# Side-chain replacements in a minibinder against discoidin-1

The target was the F5/8 type C domain of discoidin-1 subunit A from Dictyostelium discoideum.

Target sequence: STQGLVQLLANAQCHLRTSTNYNGVHTQFNSALNYKNNGTNTIDGSEAWCSSIVDTNQYIVAGCEVPRTFMCVALQGRGDADQWVTSYKIRYSLDNVSWFEYRNGAAVTGVTDRNTVVNHFFDTPIRARSIAIHPLTWNGHISLRCEFYTQ

Starting binder: MIKFTDKEKLEAVKYLEEDEERIYIAQEVVYKFRGMPVRTSVYLAYLLVKAGYTLESIKKELLKQ

Here is the predicted structure of the unmutated complex.
């Protein structure tokens, strides 16, 4: 349970950057958990971040001005299309120079549908300034919504 | 109330994405104003950048909670 934990992205404590964006309305700005675009049209964009390149070199990274203790990552699919990340790895850095792979780069199970949120509690809390989701397998396209939790 | 064309909003997104600090400013504004459409809050971030706000001044003046 994430009860009692604090959302880092929703509270603007960390900021997202992406490797590529499908276009200007498929960016990290559309990646908040449970984001809905009201079903209108492409003006509000996708109900997810969507990459422009579909390969294992893509990522979305949360950067924080001060080190944070990451307890959990939440992943969700794209709400307005059958696109979601089915497995991913986590990389993190305290100094934004040296990067480490959570579980030695082992895959973490992602989601299997558009809207179910899957929380992964880290084996040991991760102390970092930056933490990145690197999709490894997916359904349809690399598209996701996400959140990171701290104490 | 200022009304912006869809073309202007899309160009603002392109401008913001080309610079790391601008990306972080847009993220701060989008989450602060989650009740409005993302394209609108992104355009607000664009206007703030054009007016000379930095990430630090936005945090201090608009998001200090």
């Amino acid at each position: 349970s994430t009860q009692g934990l604090v959302q880092l992205l929703a509270n603007a404590q960390c900021h997202l950057r992406t490797s590529t964006n499908y276009n200007g309305v498929h960016t990290q700005f559309n990646s908040a958990l449970n984001y809905k675009n009201n079903g209108t049209n492409t003006i509000d964009g996708s109900e997810a971040w969507c990459s422009s390149i579909v390969d294992t070199n893509q990522y979305i990274v949360a950067g924080c001005e001060v080190p944070r203790t990451f307890m959990c990552v939440a992943l969700q699919g794209r709400g307005d299309a059958d696109q979601w990340v089915t497995s991913y790895k986590i990389r993190y850095s305290l100094d934004n120079v040296s990067w480490f792979e959570y579980r030695n780069g082992a895959a973490v199970t992602g989601v299997t549908d558009r809207n179910t949120v899957v929380n992964h509690f880290f084996d040991t809390p991760i102390r970092a300034r930056s933490i990145a989701i690197h999709p490894l397998t997916w359904n349809g396209h690399i598209s996701l919504r996400c959140e990171f939790y701290t104490q | 109330m200022i009304k912006f064309t869809d073309k202007e909003k899309l160009e603002a997104v392109k401008y913001l994405e080309e610079d790391e600090e601008r990306i972080y400013i847009a993220q701060e504004v989008v989450y602060k104003f989650r009740g409005m459409p993302v394209r609108t809050s992104v355009y607000l971030a664009y206007l703030l950048v054009k007016a000379g706000y930095t990430l630090e001044s936005i945090k201090k003046e608009l998001l200090k909670q």

All structures and binding effects described here were computed, and only experiments could confirm them.

## R34N

The binder's R34, in a loop, only grazed target A10. With asparagine there, computed binding held level, and the starting binder remained the working design. N34 made no lasting contact with the target, which suggested that the arginine had contributed little.

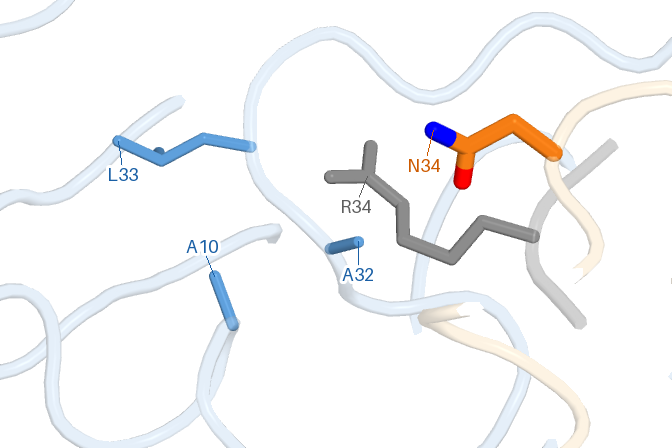
R34N is shown with the old side chain in gray, the new one in orange, and target A10, A32 and L33 in blue. Each close-up shows one of several predicted models, with close polar atoms joined by dashes; some don't hold up in repeat predictions, and the text doesn't count them.

## I23W

In binder helix 2, I23 lightly brushed target L16 and F29. Computed binding went down with tryptophan, and the replacement was dropped. The binder could not be placed reliably, so its contacts were unknown, but the bulky ring may have lacked room.

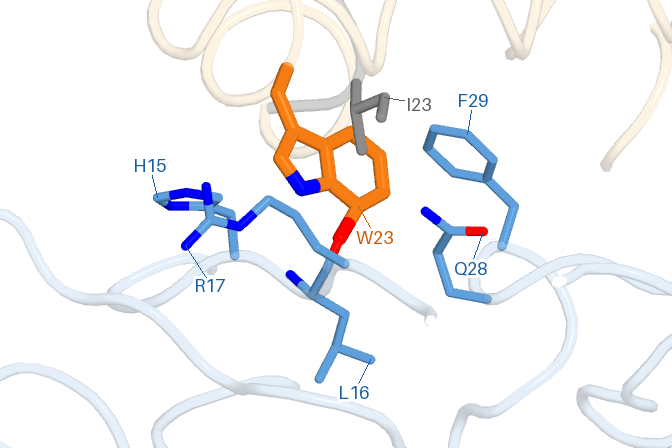
I23W is shown beside target H15, L16, R17, Q28 and F29.

## Y24E

Glutamate replaced Y24, a helix 2 residue that rested against target H15. Computed binding was essentially unchanged, so tyrosine stayed. E24 still touched H15, though it brought a negative charge near target E65. The aromatic ring appeared dispensable.

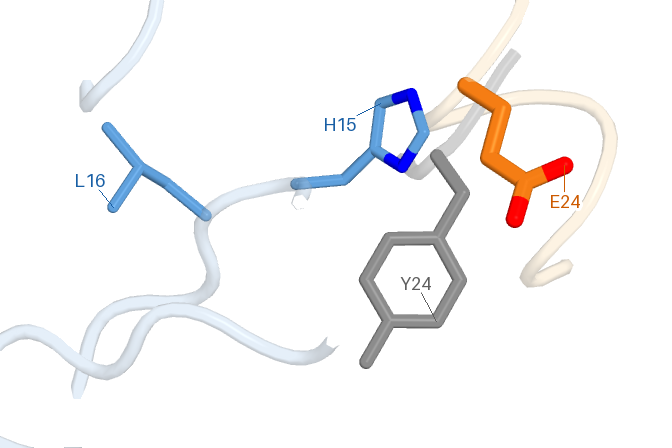
Y24E is shown with target H15 and L16.

## Q27V and P37K

This design altered both Q27 in helix 2, which lay against target H15, and the loop residue P37, which touched target D44. Computed binding went down, and the pair was discarded. No reliable bound arrangement emerged, and this design alone could not separate the two effects.

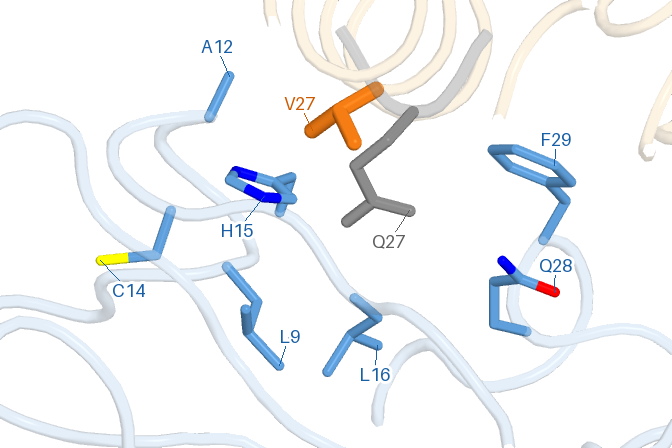
Q27V is shown among target residues including H15, L16 and F29.

## P37K

Here lysine replaced the proline beside target D44 with no other change. Computed binding stayed about level, and the working design kept P37. K37 formed a salt bridge with D44 and a hydrogen bond to the backbone of target N37, without evident net benefit. By inference, Q27V was the likelier cause of the preceding loss.

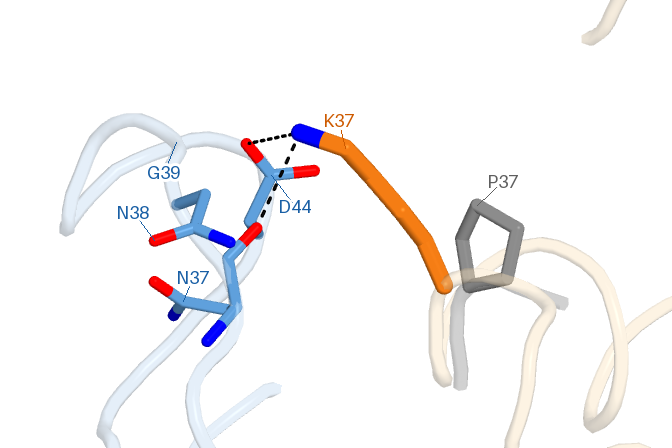
P37K is shown near target N37, N38, G39 and D44.

## Q27N and A51K

Binder Q27, next to target H15, was shortened to asparagine, while A51 in helix 3, which had no persistent target contact, became lysine. Together they sent computed binding down, and neither was kept. The complex was too uncertain to read contacts from. Lost reach at position 27 was a plausible cause, although A51K could not be excluded.

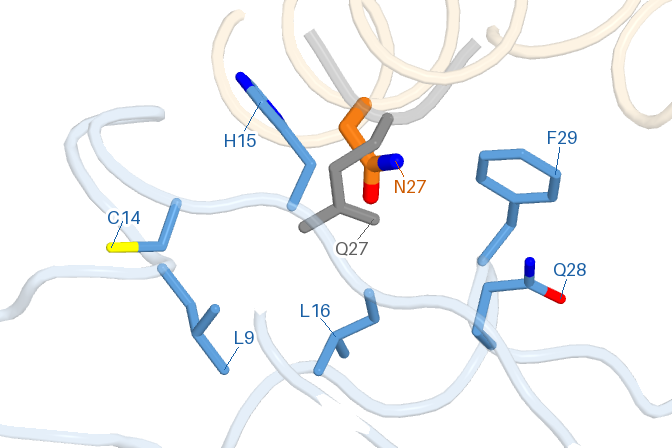
Q27N is shown with target residues including C14, H15, L16 and F29.

## K9F and E17Q

Both replacements fell in binder helix 1, where K9 had no stable partner on the target and E17 hydrogen-bonded to target N21. Computed binding went up sharply, and this became the working design.

F9 settled against target V25 and I43, while Q17 hydrogen-bonded to target Q28 and touched F29. Binder F4 also reached target I43, and binder E20 and Y24 met target R17. Covering a hydrophobic patch and finding a new polar partner could both have helped, but neither replacement was tested alone.

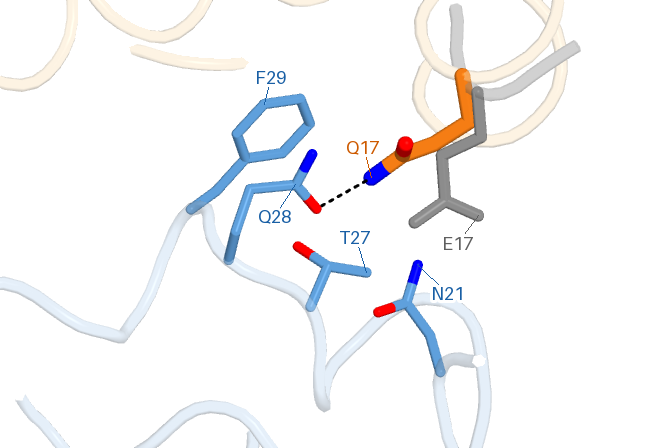
E17Q is shown with target N21, T27, Q28 and F29.

## V42L

Leucine replaced V42 in helix 3, where the binder leaned on target F29. Computed binding went down steeply, so valine was retained. L42 still touched F29, but binder F4 and F9 lost target I43, and binder V13 lost target G24. The longer side chain probably shifted the binder enough to loosen helix 1.

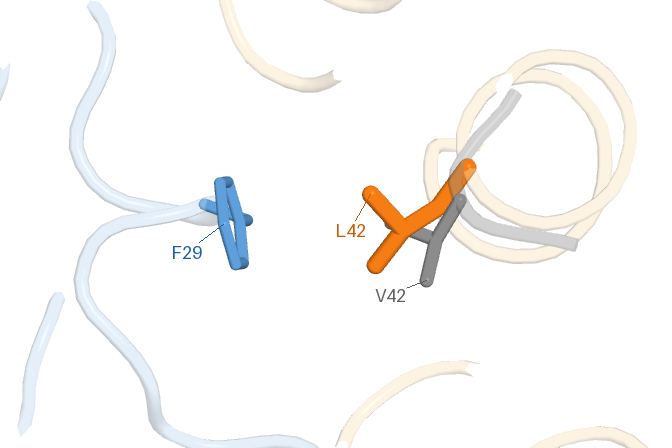
V42L is shown against target F29.

## Q27T

In the working design, Q27 touched target H15, L16 and F29 and hydrogen-bonded to the L16 backbone. Threonine drove computed binding far down and was rejected. T27 kept only H15, and binder F4, D6 and F9 all parted from target I43. Glutamine's length and terminal amide seemed to matter, consistent with the losses in the designs carrying the shorter valine and asparagine.

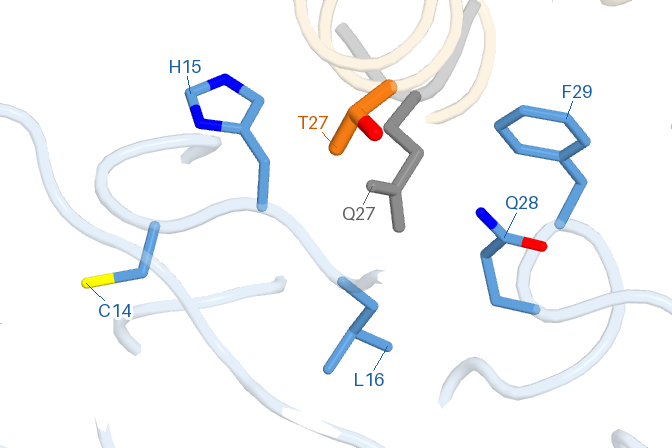
Q27T is shown among target C14, H15, L16, Q28 and F29.

## F9Y

This replacement added a hydroxyl to the binder ring lying on target V25 and I43. Computed binding hardly moved, and F9 stayed. Y9 preserved both contacts, so the patch apparently accepted either ring. Elsewhere, binder Y24 lost target R17 and binder E28 lost target H15, at no evident cost.

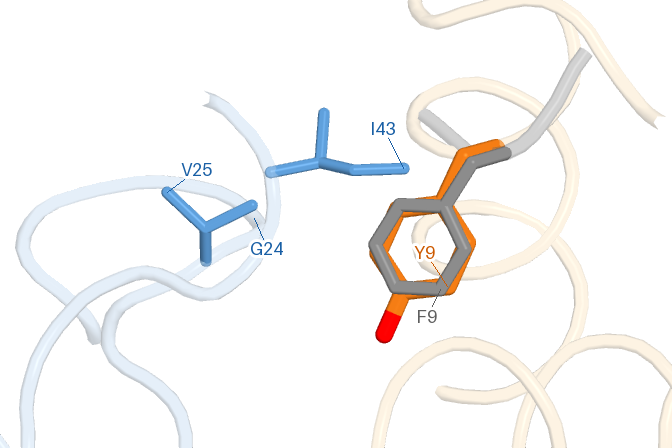
F9Y is shown with target G24, V25 and I43.

## F9W

Tryptophan next replaced the same phenylalanine over target V25 and I43. Computed binding went down by a large margin, and the working design was left as it was. W9 touched only V25, and binder F4 and D6 also lost I43. The fused rings were probably too large to sit where phenylalanine and tyrosine had fitted.

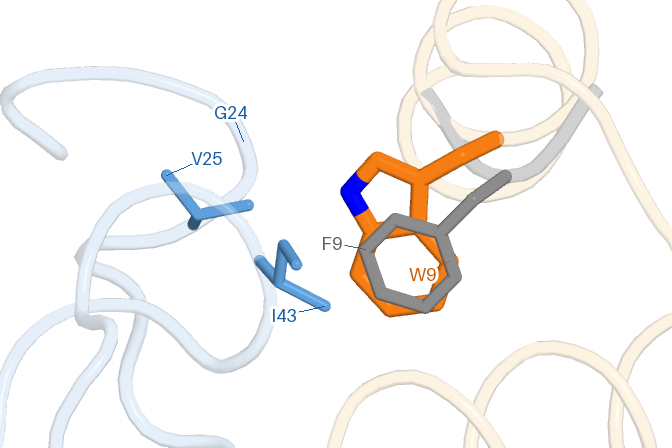
F9W is shown beside target G24, V25 and I43.

## E28L

Binder E28, in helix 2, contacted target A12 and H15 and hydrogen-bonded to the latter. With leucine, computed binding went up slightly, and the replacement joined the working design. L28 touched only A12, while binder E20 took up a hydrogen bond to H15 and binder Y24 gained one to the A12 backbone, leaving target R17. A nonpolar side chain may have suited the alanine better, with the histidine satisfied elsewhere.

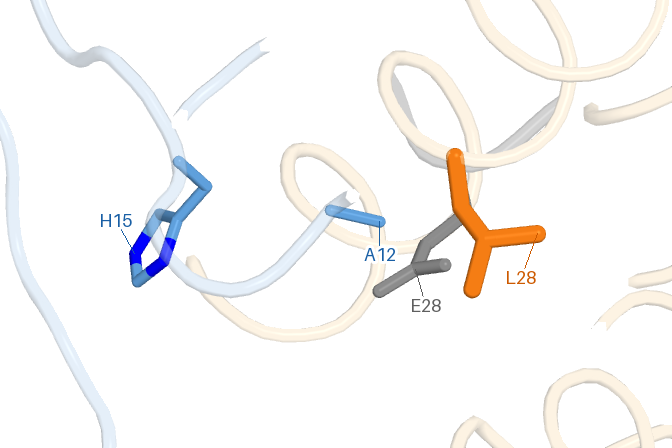
E28L is shown with target A12 and H15.

## I23S

Serine replaced binder I23, which made only glancing contact with target H15, L16, R17, Q28 and F29. Computed binding went up a little, and the replacement was carried forward. S23 hydrogen-bonded to target Q28. Taken with the tryptophan result, this suggested a confined site suited to a small polar group.

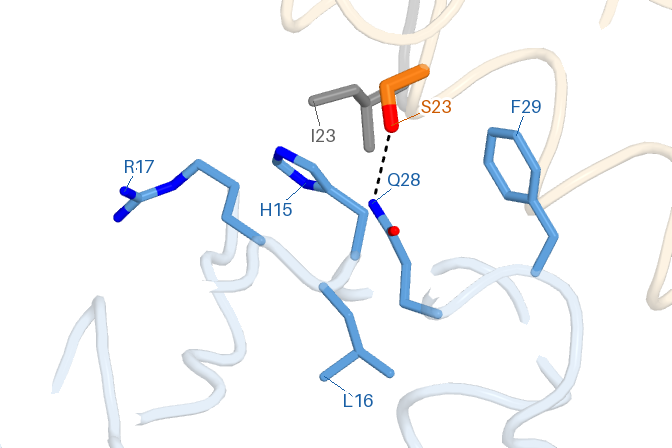
I23S is shown among target H15, L16, R17, Q28 and F29.

## Y24F

Binder Y24 now lay against target H15 and E65 and hydrogen-bonded to the A12 backbone. Removing its hydroxyl left computed binding about the same, and tyrosine was kept. F24 lost the hydrogen bond but touched target A12, C14, H15 and E65, which perhaps compensated. As with glutamate, the position appeared tolerant.

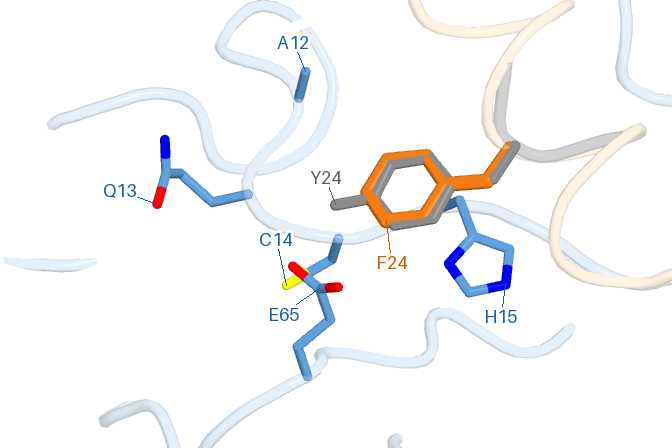
Y24F is shown with target A12, Q13, C14, H15 and E65.

## The resulting design and its interface

The best design overall carried K9F, E17Q, I23S and E28L. Its computed binding was far above that of the starting binder, and its interface was predicted with confidence.

Final binder: MIKFTDKEFLEAVKYLQEDEERSYIAQLVVYKFRGMPVRTSVYLAYLLVKAGYTLESIKKELLKQ

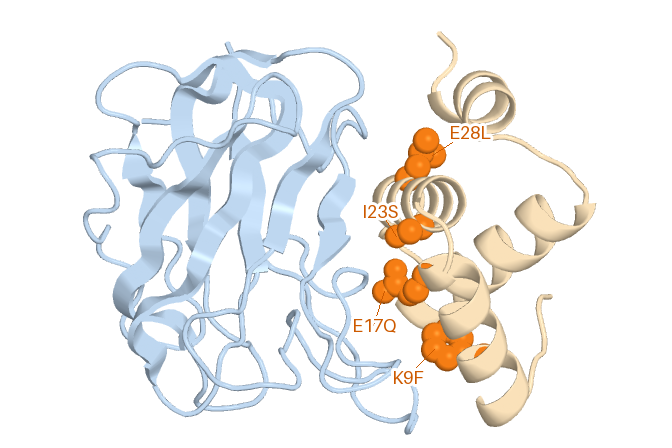
The final complex is shown with the target in pale blue, the binder in pale orange and the changed side chains as orange spheres.

The predictions favored a binder that covered two hydrophobic areas of the target. The area around V25 and I43 suited phenylalanine or tyrosine at binder position 9, supported by binder F4 and D6. Target F29 was surrounded by binder Q17, A26, Q27, V38 and V42, with compact valine preferred to leucine at position 42. Every large drop in computed binding coincided with binder positions 4 and 9 losing target I43.

Among polar side chains, the predictions favored glutamine at binder position 27 to reach the target's L16 backbone. Serine at 23 and glutamine at 17 both bonded to target Q28, although the glutamine's own contribution was never isolated. Leucine at 28 was modestly favored beside target A12, while binder positions 24, 34 and 37 tolerated the replacements tried. The choices to avoid were tryptophan at 9 or 23, leucine at 42, and a shorter side chain at 27.